# Exploring a minibinder against a tick ML domain protein

The starting design is a 74-residue minibinder that lays a strand and a helix against a putative ML domain protein from Ixodes.

Target sequence: MNASLVFVVLLATVCAAQQEIKLRKCKDFGDHQLLKSLMITPCDSDPCTFERGESYNATFMAESPEDIEDMHVKLGVQSHTDSFKINMATWDSCHFVDVPCTVKAGETFRGNVKVPIHKAFSAGKLTVRIEVGPMMKKFACGEFDIVEL

Starting binder sequence: GRPLELDWEVEGGEGATAEQQIRALIIVAAFQEQLLRDAVERDPSPETLRQARELARRSQRRVRREIEEVLAAA

Structure prediction before any mutation:
């Protein structure tokens, strides 16, 4: 038996875990849809446990009620320990973030947002919010908690 | 292509200290830097690089100015 082949197969199967995260509707956002799903990688719990200074991929699904030609993505991170919230928004977000530039009404689409957990955050609970849609009327939003070590 | 555009905002809770506000500004600067690096990785054209550098400089000036304002008010 080829020991090198067995070793390679074992390494290939030790992939980063993915975790489906239960989303909440966004507080104080107004009328909106919940993102259809969220997966975080690497993560093997809900809430995910994050290490400071690492980046995590949040992969979401959403269904657009109308045509999108100017995708807008906003990422919010609320630190409960440090009592501040950071918001970052991009226009024509497909140039910054792994999302489609255009979406047809009724289409389900996938996006991927890299969430960097900067080491200047204090350890503790963070609430992450992802808002998606046309610039003038984002239609979907989701919130979830993570625990930073 | 269209110009790169991003914006950021820091919201302090009631009673946020000067230290907490400065930490938030440091974190925002790092987030912006990561987004600009990702944009260049997605489209490594000279125009994208030029726009990313211009946006980075503008944002760095804003962050510096806001840190100075926090320190002056403390």
């Amino acid at each position: 038996m080829n020991a090198s082949l067995v070793f390679v197969v074992l390494l290939a199967t030790v992939c980063a875990a993915q975790q489906e995260i239960k989303l909440r509707k966004c507080k104080d956002f107004g009328d909106h849809q919940l993102l259809k799903s969220l997966m975080i990688t690497p993560c093997d719990s809900d809430p995910c446990t994050f290490e400071r200074g690492e980046s995590y991929n949040a992969t979401f699904m959403a269904e657009s009620p109308e045509d999108i030609e100017d995708m807008h993505v906003k990422l919010g991170v609320q630190s409960h320990t440090d009592s501040f919230k950071i918001n970052m928004a991009t226009w024509d977000s497909c140039h910054f973030v792994d999302v489609p530039c255009t979406v047809k009404a009724g289409e389900t689409f996938r996006g991927n947002v890299k969430v960097p957990i900067h080491k200047a955050f204090s350890a503790g609970k963070l609430t992450v919010r992802i808002e998606v849609g046309p610039m003038m009327k984002k239609f979907a939003c989701g919130e979830f908690d993570i625990v930073e070590l | 292509g269209r110009p790169l555009e991003l914006d950021w905002e820091v919201e302090g809770g009631e009673g946020a200290t000067a230290e907490q506000q400065i930490r938030a500004l440091i974190i925002v600067a790092a987030f912006q830097e990561q987004l600009l690096r990702d944009a260049v990785e997605r489209d490594p054209s000279p125009e994208t690089l030029r726009q990313a550098r211009e946006l980075a400089r503008r944002s760095q000036r804003r962050v510096r100015r806001e840190i100075e304002e926090v320190l002056a008010a403390a």

All structures and outcomes here are computed by a model, and none is measured.

The binder's strand and flanking loops form backbone hydrogen bonds with target S83, K85, N87, A89 and W91. Its first helix covers a largely nonpolar surface that includes target F84, I86, M88, F96 and P116. Binder R2, R23 and D38 form salt bridges with target D92, D82 and K114, respectively.

Each candidate carries substitutions in the binder and is compared with the running best, initially the starting design.

## Candidate 1: L6→V/A24→L

Problem: What happens with a smaller side chain on the strand and a larger one on the first helix?

Solution: The modelled interface deteriorates. Binder L6 rests against target T90 and F96, whereas valine only grazes A89 and T90. Binder L24 adds target I86 to alanine's contact with F84, but binder Q20 loses target D82. Either substitution could be responsible.

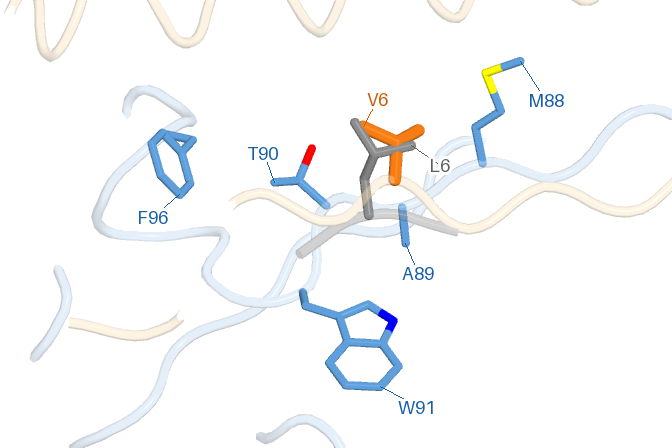
L6→V near target T90 and F96, with the old side chain gray, the new one orange and target residues blue. Each close-up shows one of several predicted models, with close polar atoms joined by dashes; the text goes by what most predictions agree on, which may be fewer bonds.

## Candidate 2: D38→A/R42→G

Problem: How does removing two charged side chains from the first helix affect the design?

Solution: Predicted binding is greatly reduced. Binder D38's salt bridge to target K114 disappears, as do binder R42's hydrogen bonds to the backbone of target C94 and V97. Neither replacement keeps a steady contact, and glycine may also destabilize the helix.

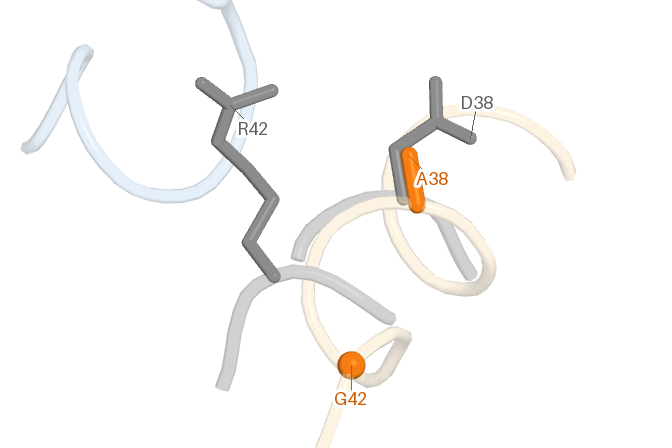
D38→A/R42→G, with the old binder laid onto the new pose and no target residue close enough to draw.

## Candidate 3: L4→F

Problem: What does an aromatic ring do in the loop before the strand?

Solution: It is predicted to diminish binding. Phenylalanine meets target H95 and F96 just as leucine does, but neighboring binder L6 loses target T90 and F96. The ring may displace its neighbor.

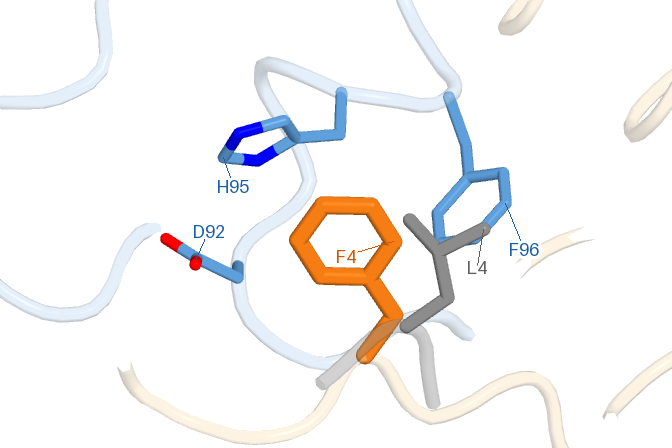
L4→F beside target D92, H95 and F96.

## Candidate 4: E5→Q/R23→E

Problem: What follows from neutralizing a loop charge and reversing a helix charge?

Solution: The modelled interface deteriorates sharply. Binder Q5 loses glutamate's backbone hydrogen bond to target W91. Binder E23 loses arginine's salt bridge to target D82 and hydrogen bond to S122. Repulsion from D82 is plausible, though neither substitution is tested alone.

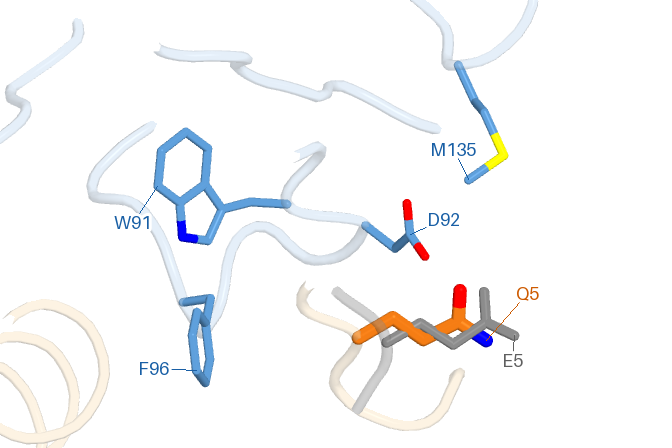
E5→Q near target W91, D92, F96 and M135.

## Candidate 5: F31→V

Problem: How does valine compare with phenylalanine midway along the first helix?

Solution: Predicted binding is reduced. Both residues touch target M88 and P116, but the smaller valine probably fills this nonpolar space less completely.

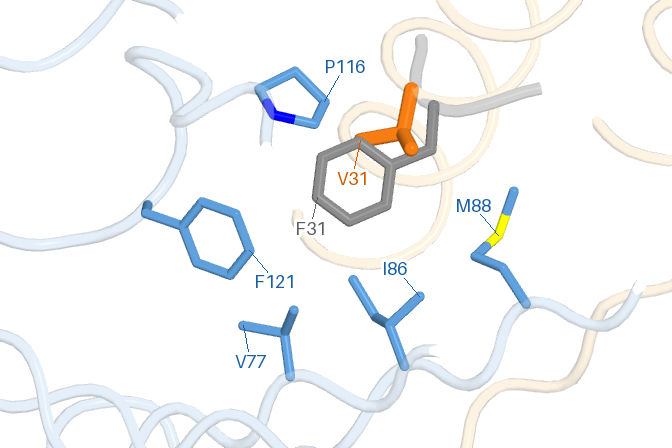
F31→V among target I86, M88, P116 and F121.

## Candidate 6: F31→E

Problem: What if the same position carries a negative charge?

Solution: This is predicted to diminish binding greatly. Glutamate keeps phenylalanine's contacts with target M88 and P116 and adds H118, but forms no salt bridge. Stripping water from an unpaired charge is likely costly here.

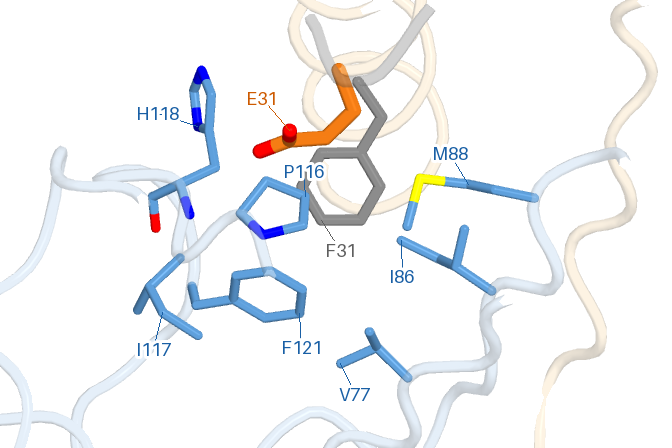
F31→E among target M88, P116, H118 and F121.

## Candidate 7: E5→P

Problem: How does proline behave just before the strand?

Solution: The modelled interface deteriorates. The backbone hydrogen bond to target W91 survives, but side-chain contact shifts from W91 to D92 and F96. Binder L4 and L6 both lose target F96, suggesting that the rigid ring repositions this segment.

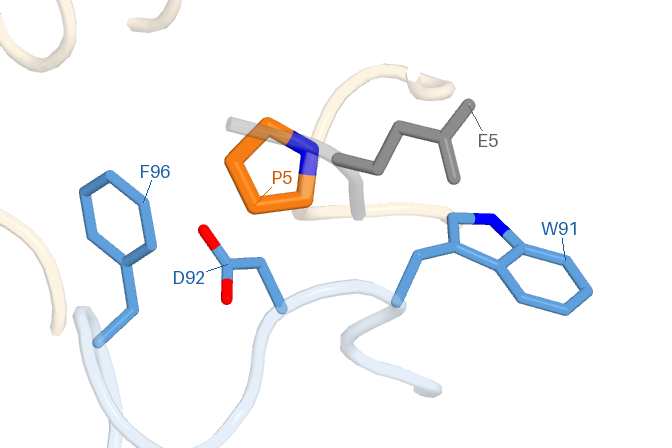
P5 from E5→P beside target W91, D92 and F96.

## Candidate 8: L6→Q

Problem: What is the effect of a polar amide at the start of the strand?

Solution: Predicted binding is much reduced. Glutamine gives up leucine's contacts with target T90 and F96 and merely brushes M88 and A89. Binder E5 also loses its backbone bond to target W91. Nonpolar packing here may help seat the strand.

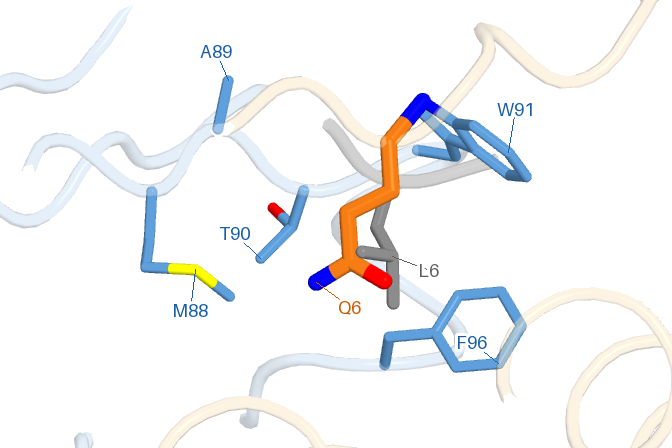
L6→Q near target M88, A89, T90 and F96.

## Candidate 9: D7→N/A30→S

Problem: How do an amide on the strand and a hydroxyl on the helix fare together?

Solution: The pair is predicted to diminish binding. Binder N7 retains aspartate's backbone bond to target A89 and contact with W91. Binder S30 still touches target H118 and adds a hydrogen bond to it. These contacts do not explain the decline.

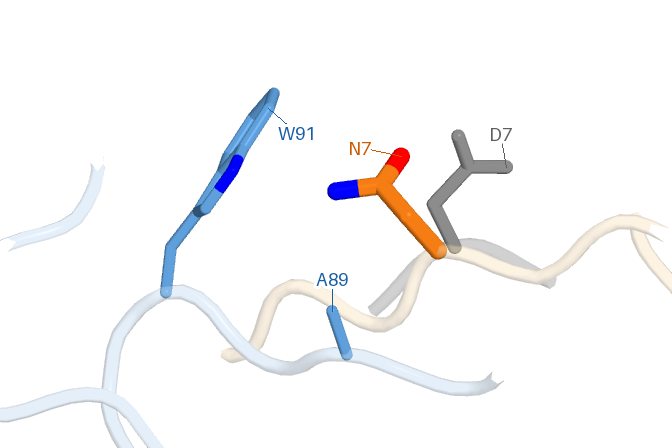
D7→N beside target A89 and W91.

## Candidate 10: E5→D

Problem: What happens when this acidic loop residue is shortened by one carbon?

Solution: Predicted binding is reduced. Aspartate preserves both the backbone bond and the packing with target W91. Binder R42 loses its hydrogen bond to target V97, but the local contacts offer no clear cause.

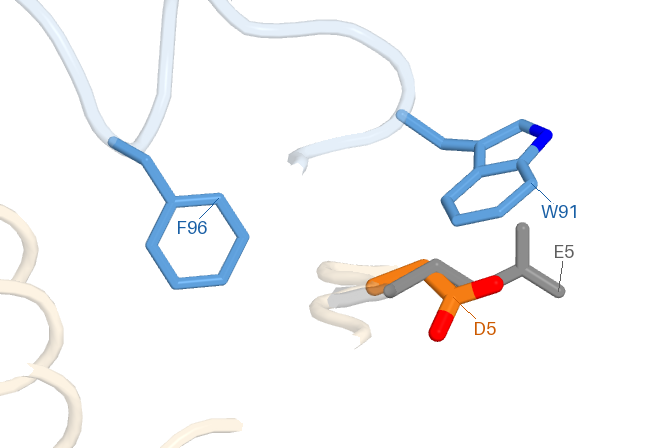
E5→D near target W91 and F96.

## Candidate 11: F31→M

Problem: How does a flexible nonpolar chain compare with the helix's aromatic ring?

Solution: The modelled interface deteriorates. Methionine keeps target M88 and P116, while binder L6 and D7 lose packing contacts. Together with the valine and glutamate results, this suggests that the site prefers a broad, rigid, nonpolar side chain.

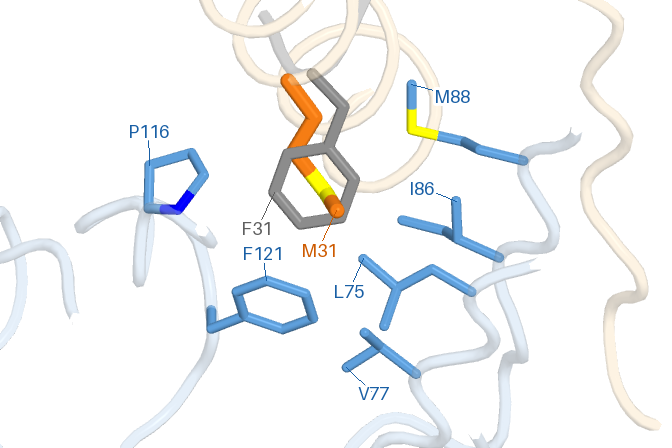
F31→M among target I86, M88, P116 and F121.

## Candidate 12: V28→E/L35→Q

Problem: What results from making two nonpolar helix positions polar?

Solution: Predicted binding is greatly reduced. Binder E28 loses valine's contact with target I86. Binder Q35 trades leucine's contact with target M88 for a hydrogen bond to the K114 backbone. The lost hydrophobic packing probably outweighs that bond, though each substitution's share is unknown.

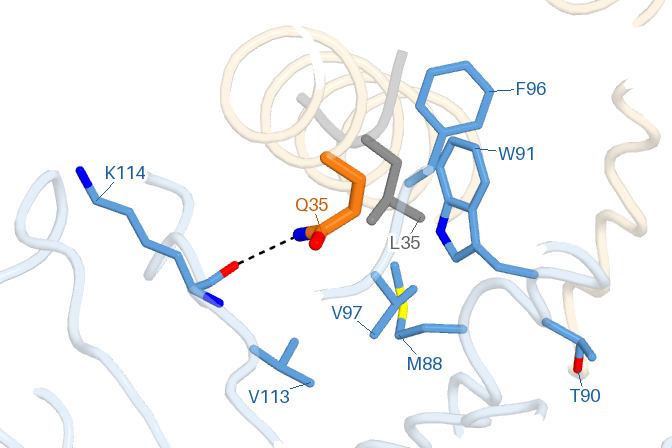
L35→Q near target M88, T90, F96 and K114.

## Candidate 13: L6→Y

Problem: What does a large aromatic residue do at the start of the strand?

Solution: It is predicted to boost binding. Tyrosine keeps leucine's contacts with target T90 and F96 and also reaches M88, while binder L35 gains target T90 and F96. The ring may help strand and helix pack together over this patch. This candidate becomes the running best.

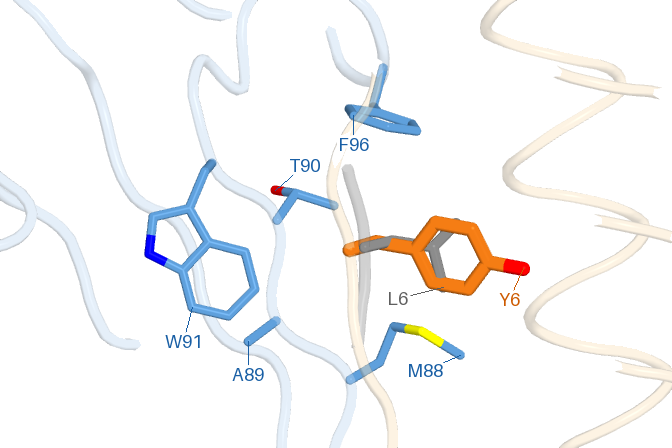
L6→Y beside target M88, T90 and F96.

## Candidate 14: D7→L

Problem: How does leucine compare with aspartate next to target W91?

Solution: The modelled interface deteriorates. The backbone bond to target A89 and the contact with W91 both remain, leaving the result unexplained. Both replacements tried here remove a negative charge, which may matter.

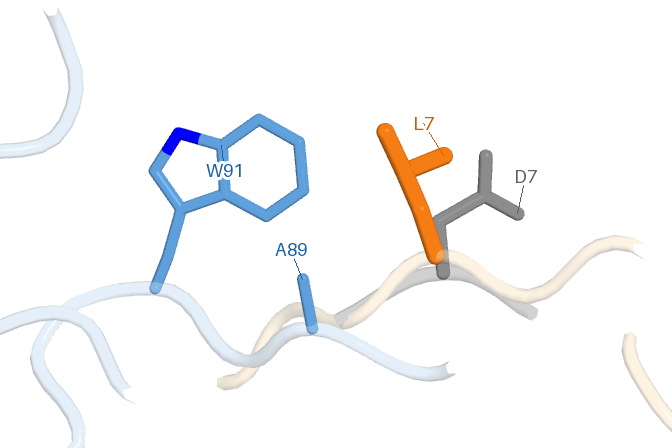
D7→L beside target A89 and W91.

## Candidate 15: G12→A/Q20→A

Problem: What is the effect of two alanines, one on the strand and one early in the first helix?

Solution: Predicted binding is improved. Binder A12, like glycine, makes only glancing contact with target S83, and binder A20 touches target D82 as glutamine does. Binder A16 newly settles against target S83. Alanine may stiffen the strand or favor the helix, but the two effects cannot be separated. Both substitutions join Y6 in the running best.

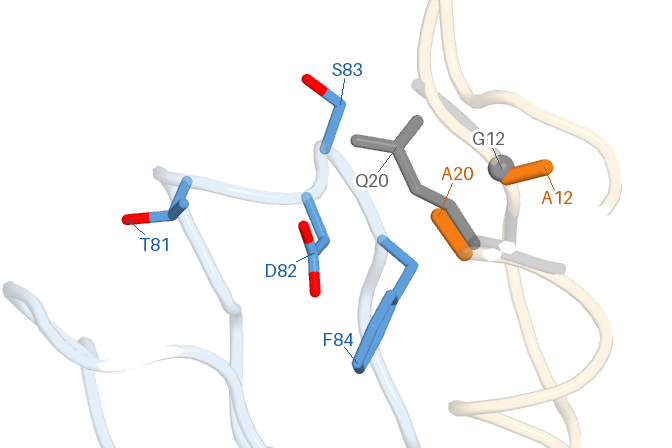
G12→A/Q20→A near target T81, D82, S83 and F84.

## Candidate 16: Q34→F

Problem: What happens when a helix position that only skims target K114 becomes aromatic?

Solution: This is predicted to diminish binding. Phenylalanine lies against target K114 and P116, but binder Y6 loses target T90, and binder L35 loses target M88 and T90. The new contacts seem to come at the expense of established packing.

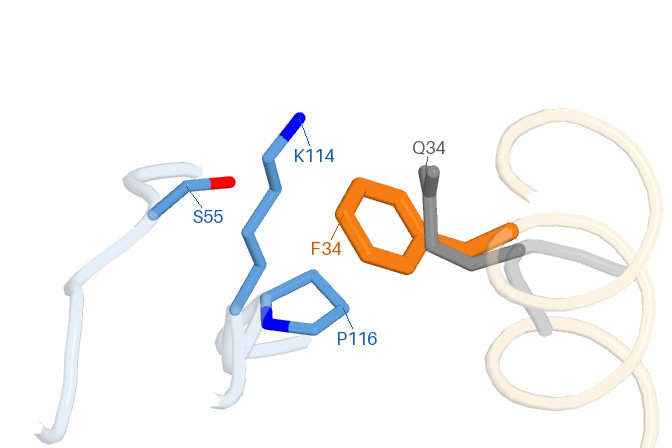
Q34→F near target S55, K114 and P116.

## Candidate 17: Y6→L/Q34→F

Problem: How does that phenylalanine fare with leucine restored on the strand?

Solution: Predicted binding is again reduced. Binder F34 meets target K114 and P116, while binder L6 lacks tyrosine's reach to target M88 and binder L35 loses target T90 and F96. The design thus fares worse with F34 whichever residue occupies position 6.

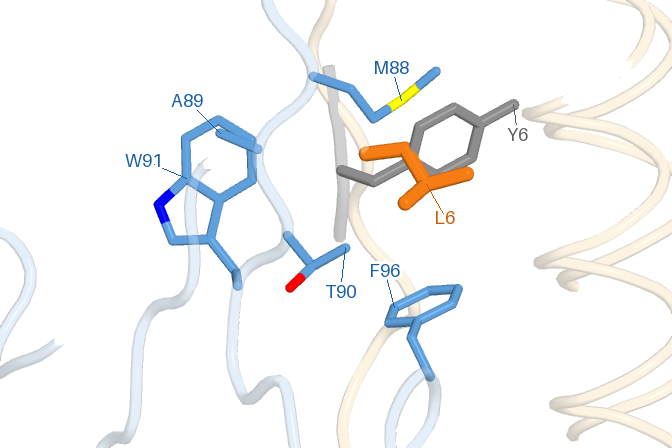
Y6→L near target M88, T90 and F96.

## Candidate 18: Y6→L

Problem: What does restoring leucine do by itself?

Solution: Predicted binding is essentially unchanged, although position 6 loses target M88 and binder L35 loses target T90. Tyrosine's earlier advantage is therefore not evident once A12 and A20 are present. The running best keeps Y6.

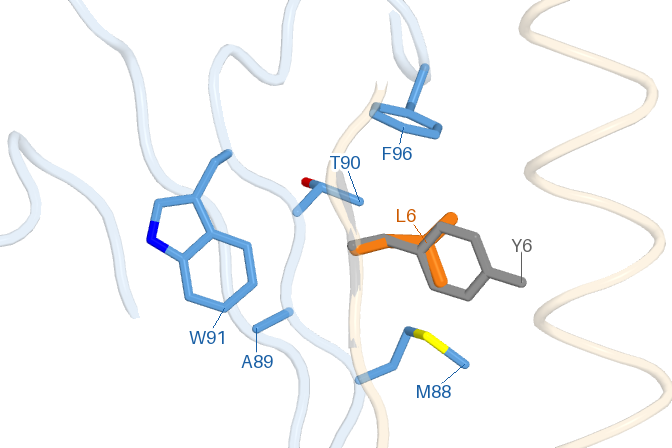
Y6→L beside target M88, A89, T90 and F96.

## Candidate 19: R61→E

Problem: What follows from reversing a charge on the second helix?

Solution: The modelled interface fares about the same. Neither arginine nor glutamate holds a steady contact with the target, which probably explains the indifference. The running best keeps R61.

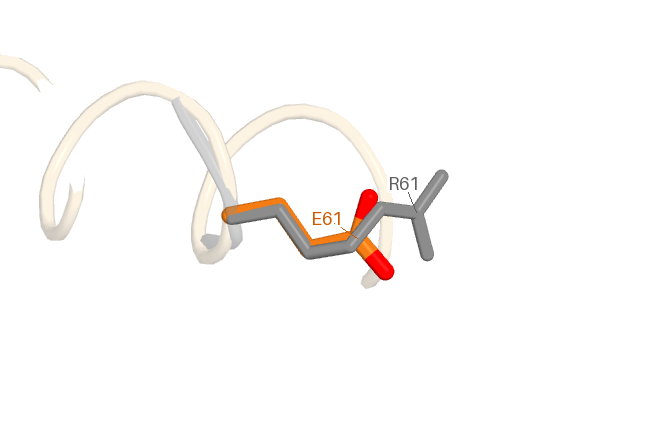
R61→E, with no target residue close enough to draw.

## The final design

The overall best is candidate 15, carrying L6→Y/G12→A/Q20→A. Its predicted binding is greatly improved over the start, and its interface is modelled with confidence.

Final binder sequence: GRPLEYDWEVEAGEGATAEAQIRALIIVAAFQEQLLRDAVERDPSPETLRQARELARRSQRRVRREIEEVLAAA

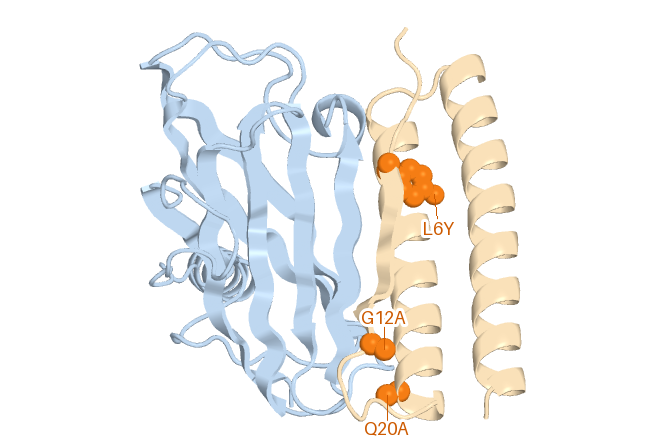
The final complex, with the target pale blue, the binder pale orange and side chains that differ from the start as orange spheres.

## What this target wants from a binder

The predictions favor a strand paired along target S83 to W91 through the backbones of binder residues 5, 7, 9, 11 and 13. Side chains still count there: E5 and D7 outperform every replacement tried, for reasons that remain unclear.

They also favor continuous nonpolar packing. Binder position 6 suits tyrosine or leucine against target T90 and F96, and position 31 suits phenylalanine near target I86, P116 and F121. Binder L4, W8, I27, V28 and L35 extend this surface, and alanines at 12 and 20 help as a pair.

Around that core, the favored design keeps binder R2 with target D92, binder R23 with target D82, binder D38 with target K114, and binder R42 with the target backbone at C94 and V97. Support for the last three comes from paired substitutions, and R2 is untested.

The predictions disfavor glutamine at binder position 6, smaller or charged residues at 31, polar residues at 28 and 35 together, and phenylalanine at 4 or 34. An added contact is a poor guide when the packing around it loosens.